# Substitutions in a nanobody against a Streptomyces FadR/GntR regulator

The target was a FadR/GntR family transcriptional regulator from Streptomyces, possibly a single domain of it. Its binding site was largely helical and combined charged side chains with hydrophobic patches.

Target sequence: MNSEHNRGNGTGNGESKHHSVLDTLGLEITSGVLEEGRVLTLDTIQERFDVSRTVARETMRLLESKGLVVSRRRVGITVRPTASWQVYDPT

Starting nanobody (VHH): QVQLVESGGGLVQPGGSLRLSCAASGIIFRYVKAGWYRQAPGKQRELVARSSPLGTTRYADSVKGRFTISRDNDKSTVYLQMNSLKPEDTAVYYCNIKDYLGPSGEPEDSWGQGTQVTVSS

Here is the predicted structure of the unmutated complex.
């Protein structure tokens, strides 16, 4: 039952847009400005930040990988209850 | 109680330039999408330009290369530099602030009162 994770090794860190959107949303979630149960959609992230579909989708994936949101097909992502978070630490 | 104060409109000859300013208060400006819309008599309000919280910009096709939007988060101000103005740019220009983080949980628009731009010989 093993997943393969061996793609993308050695990828550069020059994509400031991904970091900026991720950091912004991550702080908004962990500070409580985006409350538990808030739905974020692909369209809303694209519209708010004027970023590509690819950037918005990758941001959603990264938020989910950090345990801050859950993905729901055809709905978007939803901010998880505080008790279920891993502590978000950008450093 | 978001307040938007627009300035910089006026009468100008074709080919001329104007710079619009919109100062905002009552919001945390760095988190908002800010932009400019315009409405000519008898037409629907249309997007001219907008700036995302991270500074990414978008323009209507009719103004690309002539207009430049910019923002200054420290002054809570959004600008529209309008060059090479044409008679079809004549309209009331409205500042728009969209707050995605308001307490209602829904995106909220705030609008300026509008400033007239007239391009005429």

Numbering is sequential along each chain and follows no antibody scheme. All structures and binding effects were computed, not measured.

Initially, binder K33 in CDR1 and R50 and R58 in CDR2 formed salt bridges with target D50, while binder S52, P53 and L54 gathered around target F49. In CDR3, Y100 lay against target T44, E47 and R48, and L101 against target V33 and L34. Each variant was made from the best design so far, the parent, and its substitutions were carried forward only if predicted binding improved.

## 1. T56H+Y100W

With T56H+Y100W in place, predicted binding stayed about level. Binder position 56 exchanged packing against target D50 for contact with target K17 and a hydrogen bond to the target F49 backbone. W100 kept the tyrosine's contacts and added a backbone hydrogen bond to target R38. These new contacts brought no net benefit.

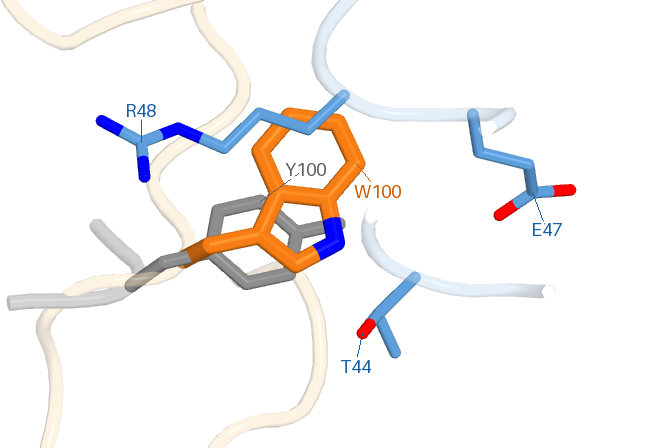
Y100W beside target T44, E47 and R48, with the old side chain gray, the new one orange and target residues blue. These views use one predicted model apiece and draw its polar contacts as dashes; the description keeps to bonds found in a majority of the models.

## 2. Y31R+L101I

For Y31R+L101I, binding was expected to rise sharply, and this variant became the parent. Binder R31 preserved the backbone hydrogen bond to target R48. I101 kept target L34, traded target V33 for R48, and gained a backbone hydrogen bond to target R38. The β-branched isoleucine may have seated CDR3 better, although neither substitution was tested alone.

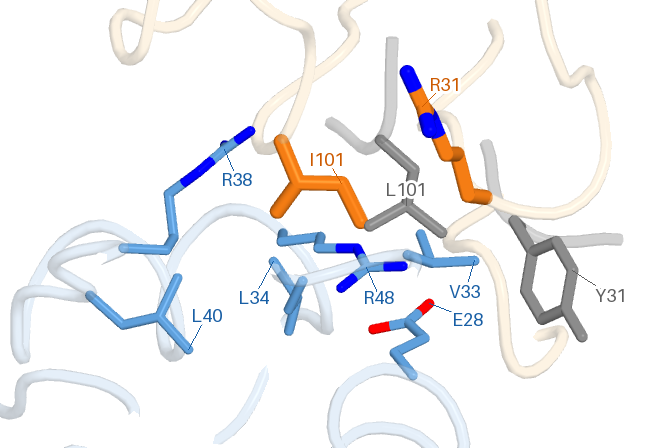
Y31R and L101I with target E28, V33, L34, R38 and R48.

## 3. I28T+G102P

The modelled interaction between the target and the I28T+G102P variant was essentially unaffected. Binder position 28 had no stable contact before or after, and P102 retained the glycine's backbone hydrogen bond to target R38. Binder R58 lost its salt bridge to target D50 without evident net cost.

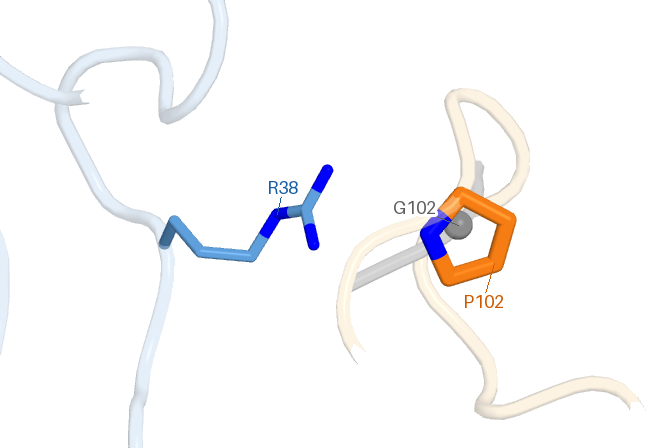
G102P beside target R38.

## 4. T56I+I101L+P103R+E106D

T56I+I101L+P103R+E106D gave a binder predicted to be far looser than the parent. It could not be placed reliably on the target. In the parent, T56 hydrogen-bonded to target K17, I101 engaged target L34, R38 and R48, and binder P103 and E106 made little or no contact. The responsible substitution could not be identified.

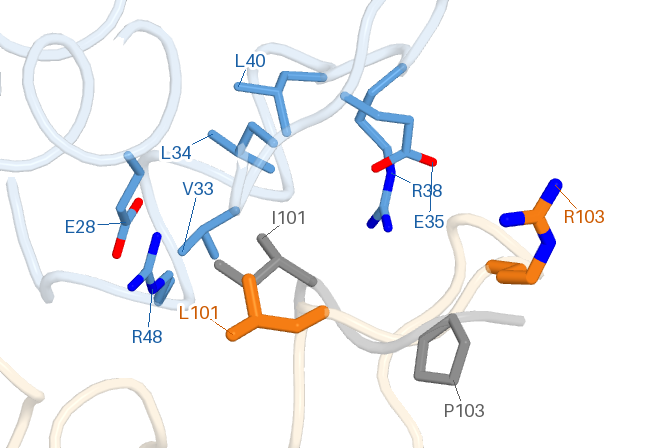
I101L and P103R laid onto the parent's pose, with target V33, L34, R38 and R48.

## 5. L54Q+R58Y

The predicted affinity conferred by L54Q+R58Y trailed that of the parent. Binder Q54 touched target F49 but no longer S20 or V21, and binder Y58 lost the arginine's salt bridge to target D50. The pose shifted, adding bonds to target E47 but separating binder R50 from target D50. Reduced hydrophobic packing and lost charge pairing may both have contributed.

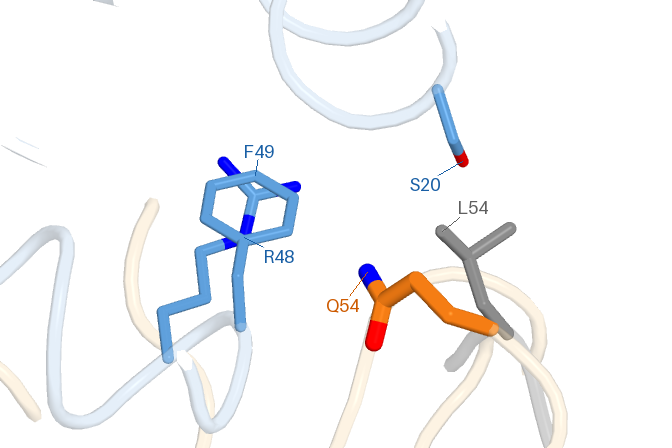
L54Q near target S20, R48 and F49, with the parent laid onto the new pose.

## 6. R58Y+I101W

The computed grip of the R58Y+I101W variant loosened greatly, and no dependable binding geometry emerged. Tyrosine removed the charge that had paired binder position 58 with target D50. Tryptophan may also have been too bulky for the space that binder I101 occupied against target L34 and R48.

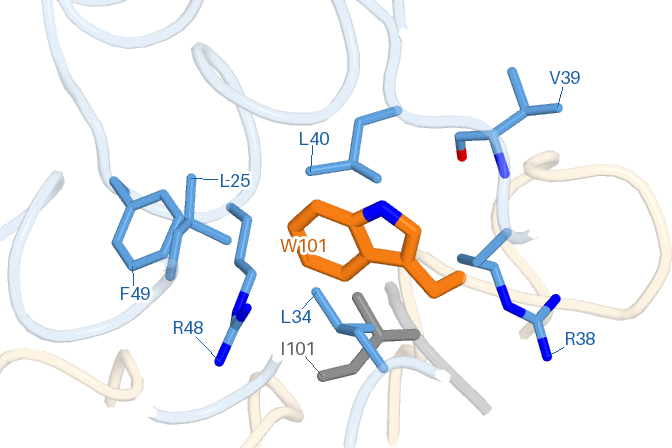
I101W among target L34, R38, L40 and R48.

## 7. I101Y+P103G

With I101Y+P103G in place, predicted binding fell steeply, leaving the pose uncertain. An aromatic ring again replaced the compact isoleucine next to target L34 and R48, consistent with a size limit there. Binder P103 had only grazed target R38, but glycine could have made the loop more flexible.

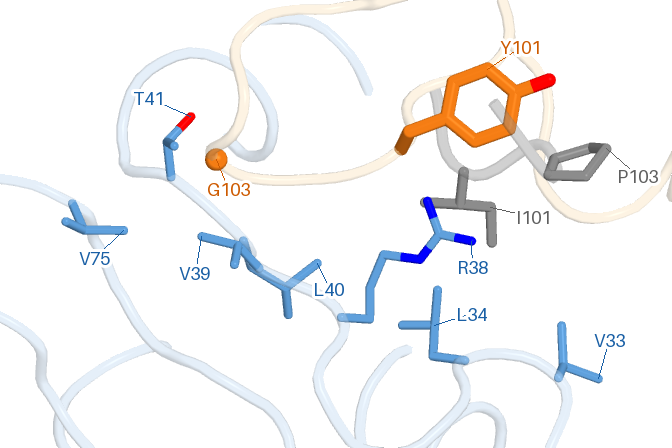
I101Y and P103G with target V33, L34, R38 and L40.

## 8. L54G+T56I+I101L+P103R

For L54G+T56I+I101L+P103R, binding was expected to hold. Binder G54 gave up the leucine's packing but formed a backbone hydrogen bond to target S20. I56 rested against target K17, L101 kept the isoleucine's contacts, and R103 made no lasting contact. Binder S52 gained hydrogen bonds to target D50 and the R48 backbone, perhaps offsetting the lost bond between binder G102 and target R38. Variant 4 shared all these substitutions except L54G, so the shared set was not invariably damaging.

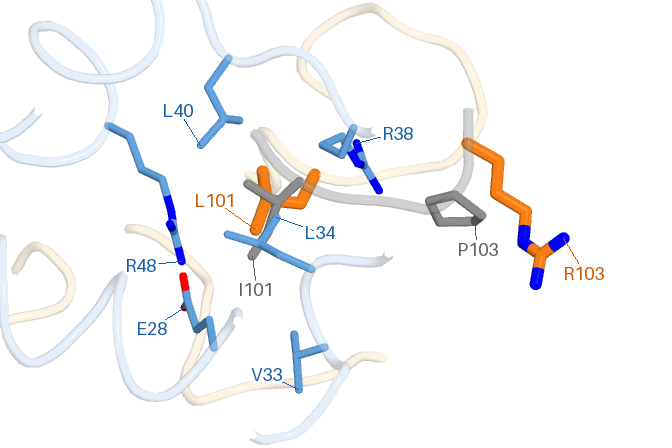
I101L and P103R with target V33, L34, R38 and R48.

## 9. K33R+T56V+D99N+Y100F

The modelled interaction benefited from K33R+T56V+D99N+Y100F, and the variant became the parent. Binder position 33 switched its salt bridge from target D50 to E47, and binder K98 also paired with target E47. V56 stayed against target D50 without the hydrogen bond to target K17, while F100 kept target E47 and R48 but released T44. Binder position 99 remained out of contact, though removing its negative charge may have suited this acidic patch. Individual contributions were not separated.

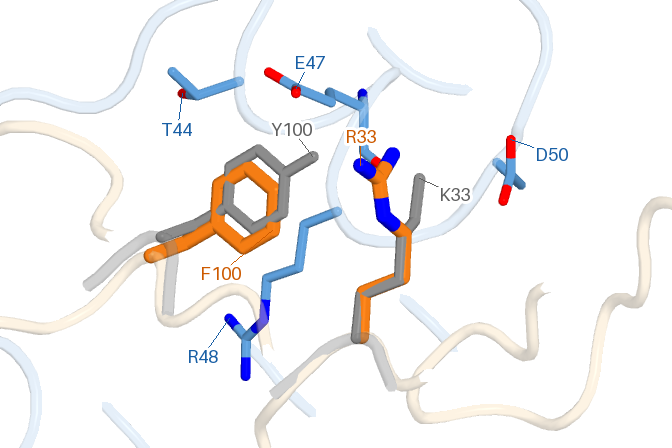
K33R and Y100F with target T44, E47, R48 and D50.

## 10. P53N+G102D

P53N+G102D produced a much looser predicted binder than the parent, with no well-defined pose. Binder P53 had nestled against target R48 and F49, and G102 had bonded through its backbone to target R38. Proline and glycine both have unusual backbone preferences, so replacing them may have distorted either loop.

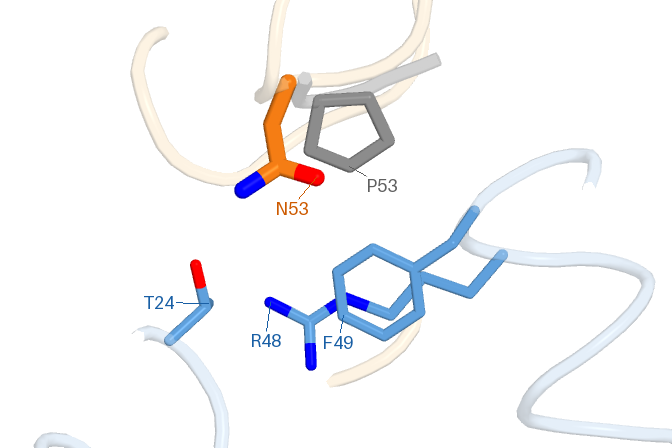
P53N near target T24, R48 and F49.

## 11. P53G+G102W

The computed affinity of P53G+G102W fell far short of the parent's, and its placement was unreliable. Glycine removed the ring that had contacted target R48 and F49, while tryptophan added bulk near target R38. Because proline had been tolerated at binder position 102 in variant 3, glycine itself did not appear essential there.

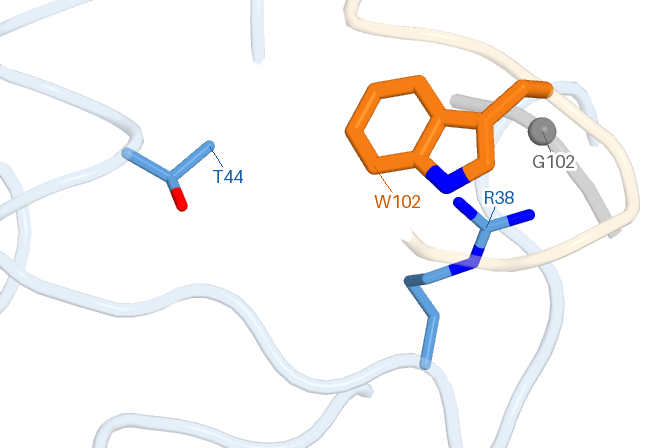
G102W near target R38 and T44.

## 12. I28T+K98R

The predicted grip of the I28T+K98R variant tightened, making it the parent. Binder R98 kept the salt bridge to target E47 and also packed against it, although binder R33 lost its hydrogen bond to that residue's backbone. Binder position 28 still had no stable contact. Arginine's longer reach and broad charged group offered a plausible explanation, but K98R was not tested alone.

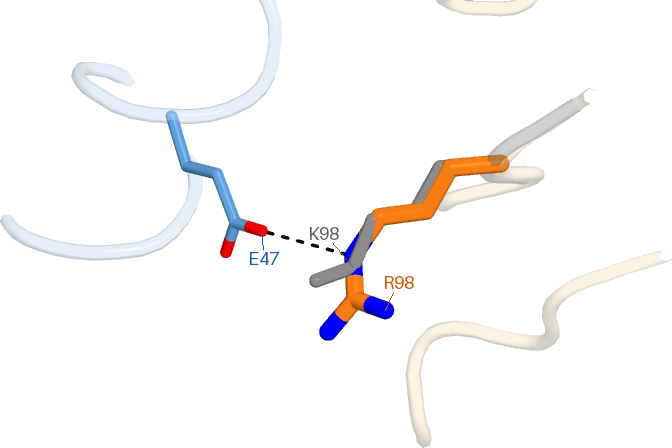
K98R beside target E47.

## 13. R31G+S52K+R98I+G105D

With R31G+S52K+R98I+G105D in place, predicted binding dropped heavily, and no trustworthy pose remained. In the parent, R31 formed a salt bridge with target E28 and R98 with target E47; neither replacement could do so. Lysine may also have crowded the spot where binder S52 met target F49. Binder G105 had merely brushed target R38.

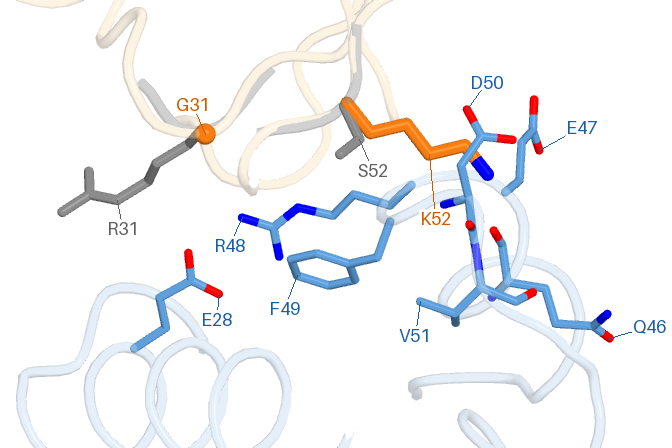
R31G and S52K laid onto the parent's pose, with target E28, R48, F49 and D50.

## 14. T28I+G55S+V56I+I101L

For T28I+G55S+V56I+I101L, binding was expected to fall. Binder L101 kept target L34 and R48 but lost V33, and binder S55 lost the glycine's marginal contact with target R7 and G8. I56 added packing against target K17, while binder position 28 stayed out of contact. These small changes did not clearly explain the decline, particularly as variant 8 had tolerated I101L.

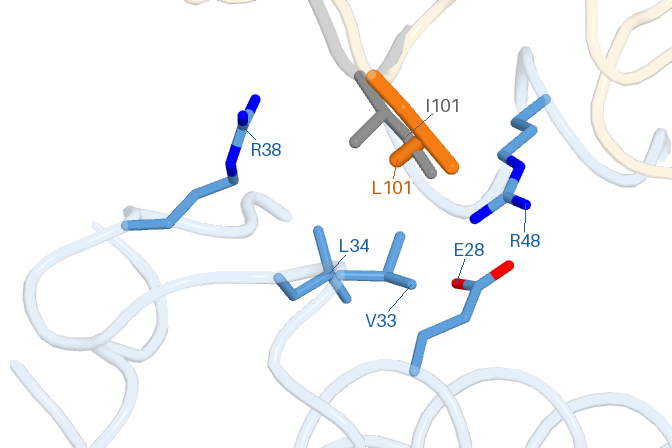
I101L with target V33, L34, R38 and R48.

## 15. S52V+R98M

The modelled interaction between the target and the S52V+R98M variant suffered badly. Binder V52 extended its packing from target F49 to R48 and D50, but neutral M98 lost contact with target E47. The pose shifted, breaking the salt bridges from binder R33 and R50 and bringing binder R31 close to the like-charged target R48. The extra packing apparently could not compensate for disrupted charge pairing.

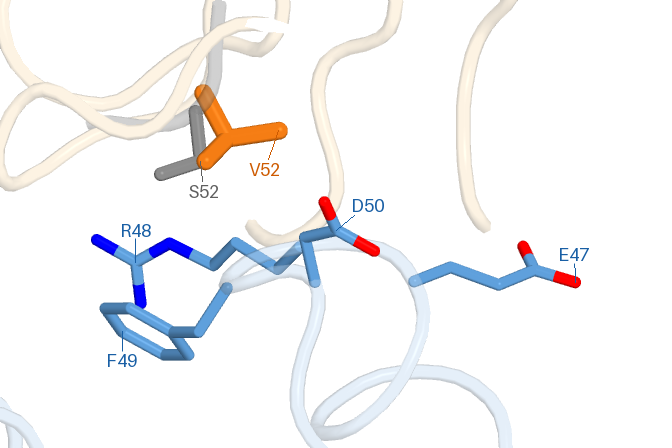
S52V with target E47, R48, F49 and D50.

## 16. T57L+F100R

T57L+F100R yielded a binder computed to be far looser than the parent, with an unresolved pose. Binder T57 had made no stable contact, whereas F100 had lain against target E47 and R48. Arginine could in principle pair with target E47, but repulsion from target R48 and loss of aromatic packing may have dominated.

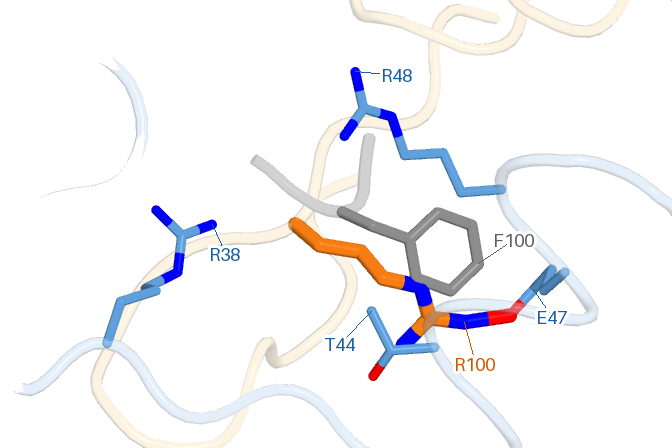
F100R with target R38, T44, E47 and R48.

## 17. R33K+R58W

The predicted affinity conferred by R33K+R58W was below the parent's. Binder K33 moved its salt bridge from target E47 back to D50, while packing against target E47 and R48 and bonding to the E47 backbone. Binder W58 lost the arginine's contact with target D50. As in variants 5 and 6, an aromatic residue at binder position 58 accompanied a decline, though never as the sole change.

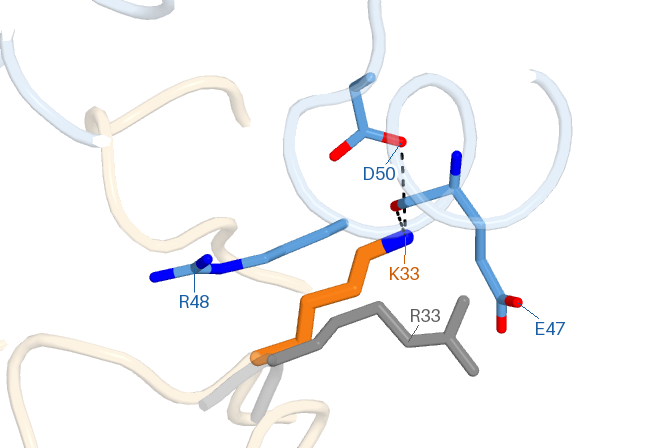
R33K with target E47, R48 and D50.

## 18. S52E+L54F

The modelled grip of the S52E+L54F variant loosened markedly, and it could not be positioned with confidence. Binder S52 had touched target F49, and L54 had covered target S20, V21 and F49. Glutamate probably brought an unfavorable charge near target D50, and phenylalanine may have fitted the leucine's patch poorly.

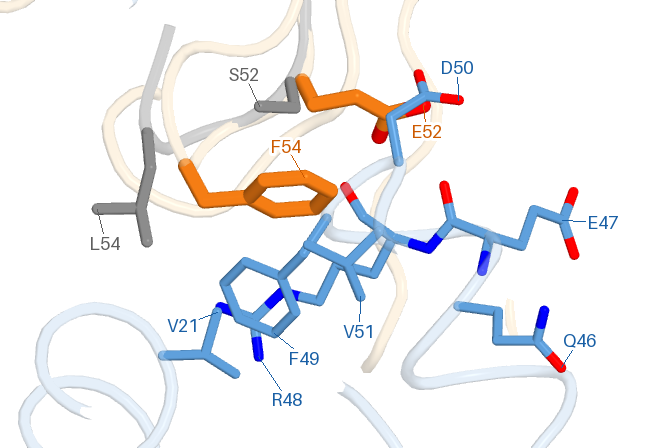
S52E and L54F laid onto the parent's pose, with target V21, E47, F49 and D50.

## 19. R33W+F100D+I101K+G102Q

With R33W+F100D+I101K+G102Q in place, predicted binding fell sharply, and no credible pose was found. Tryptophan removed a salt bridge to target E47, and aspartate replaced aromatic packing with a like charge beside that residue. Lysine put a charge where binder I101 had met target V33, L34 and R48, and glutamine added bulk near target R38. Any of these could have contributed.

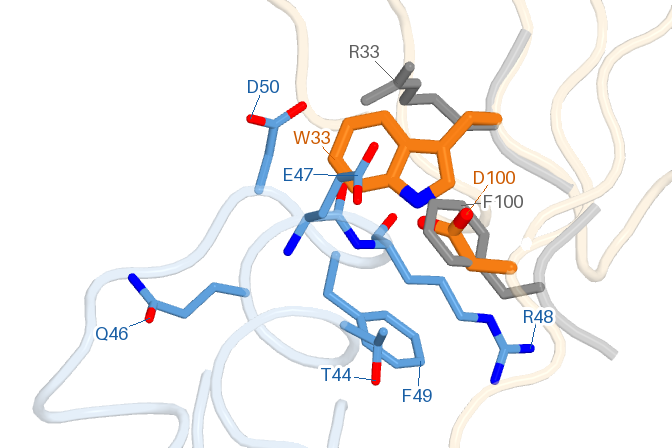
R33W and F100D laid onto the parent's pose, with target T44, E47, R48 and D50.

## Final design and preferences of the target

The best design was variant 12, carrying I28T+Y31R+K33R+T56V+K98R+D99N+Y100F+L101I. It was predicted to bind far better than the starting nanobody, with moderate confidence in its interface.

Final sequence: QVQLVESGGGLVQPGGSLRLSCAASGITFRRVRAGWYRQAPGKQRELVARSSPLGVTRYADSVKGRFTISRDNDKSTVYLQMNSLKPEDTAVYYCNIRNFIGPSGEPEDSWGQGTQVTVSS

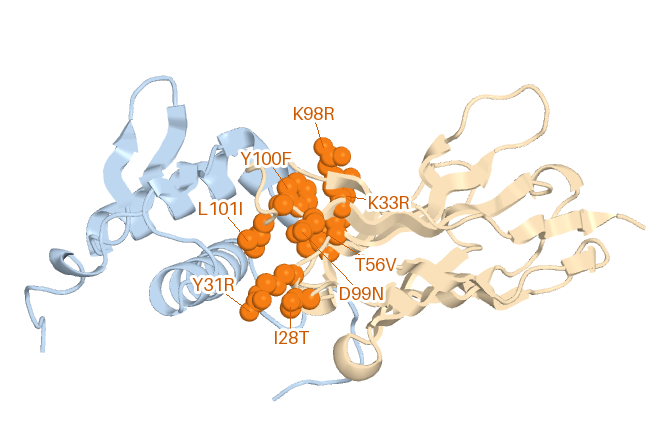
The final complex, with the target pale blue, the binder pale orange and side chains that differ from the start as orange spheres.

The predictions favored arginines facing the target's acidic residues: binder R31 at target E28, binder R33 and R98 at target E47, and binder R50 and R58 at target D50. Around target F49, they favored a small serine at binder position 52, proline at 53 and leucine at 54, although glycine at 54 was tolerated in one combination. In CDR3, they favored an aromatic residue at 100 against target E47 and R48, a branched aliphatic residue at 101 against target V33, L34 and R48, and glycine or proline at 102, bonded through its backbone to target R38.

Because substitutions always came in groups, the features to avoid remained inferences. The predictions disfavored variants that removed the arginines' charges, enlarged binder position 52, replaced P53, charged position 100, or put an aromatic or charged side chain at 101.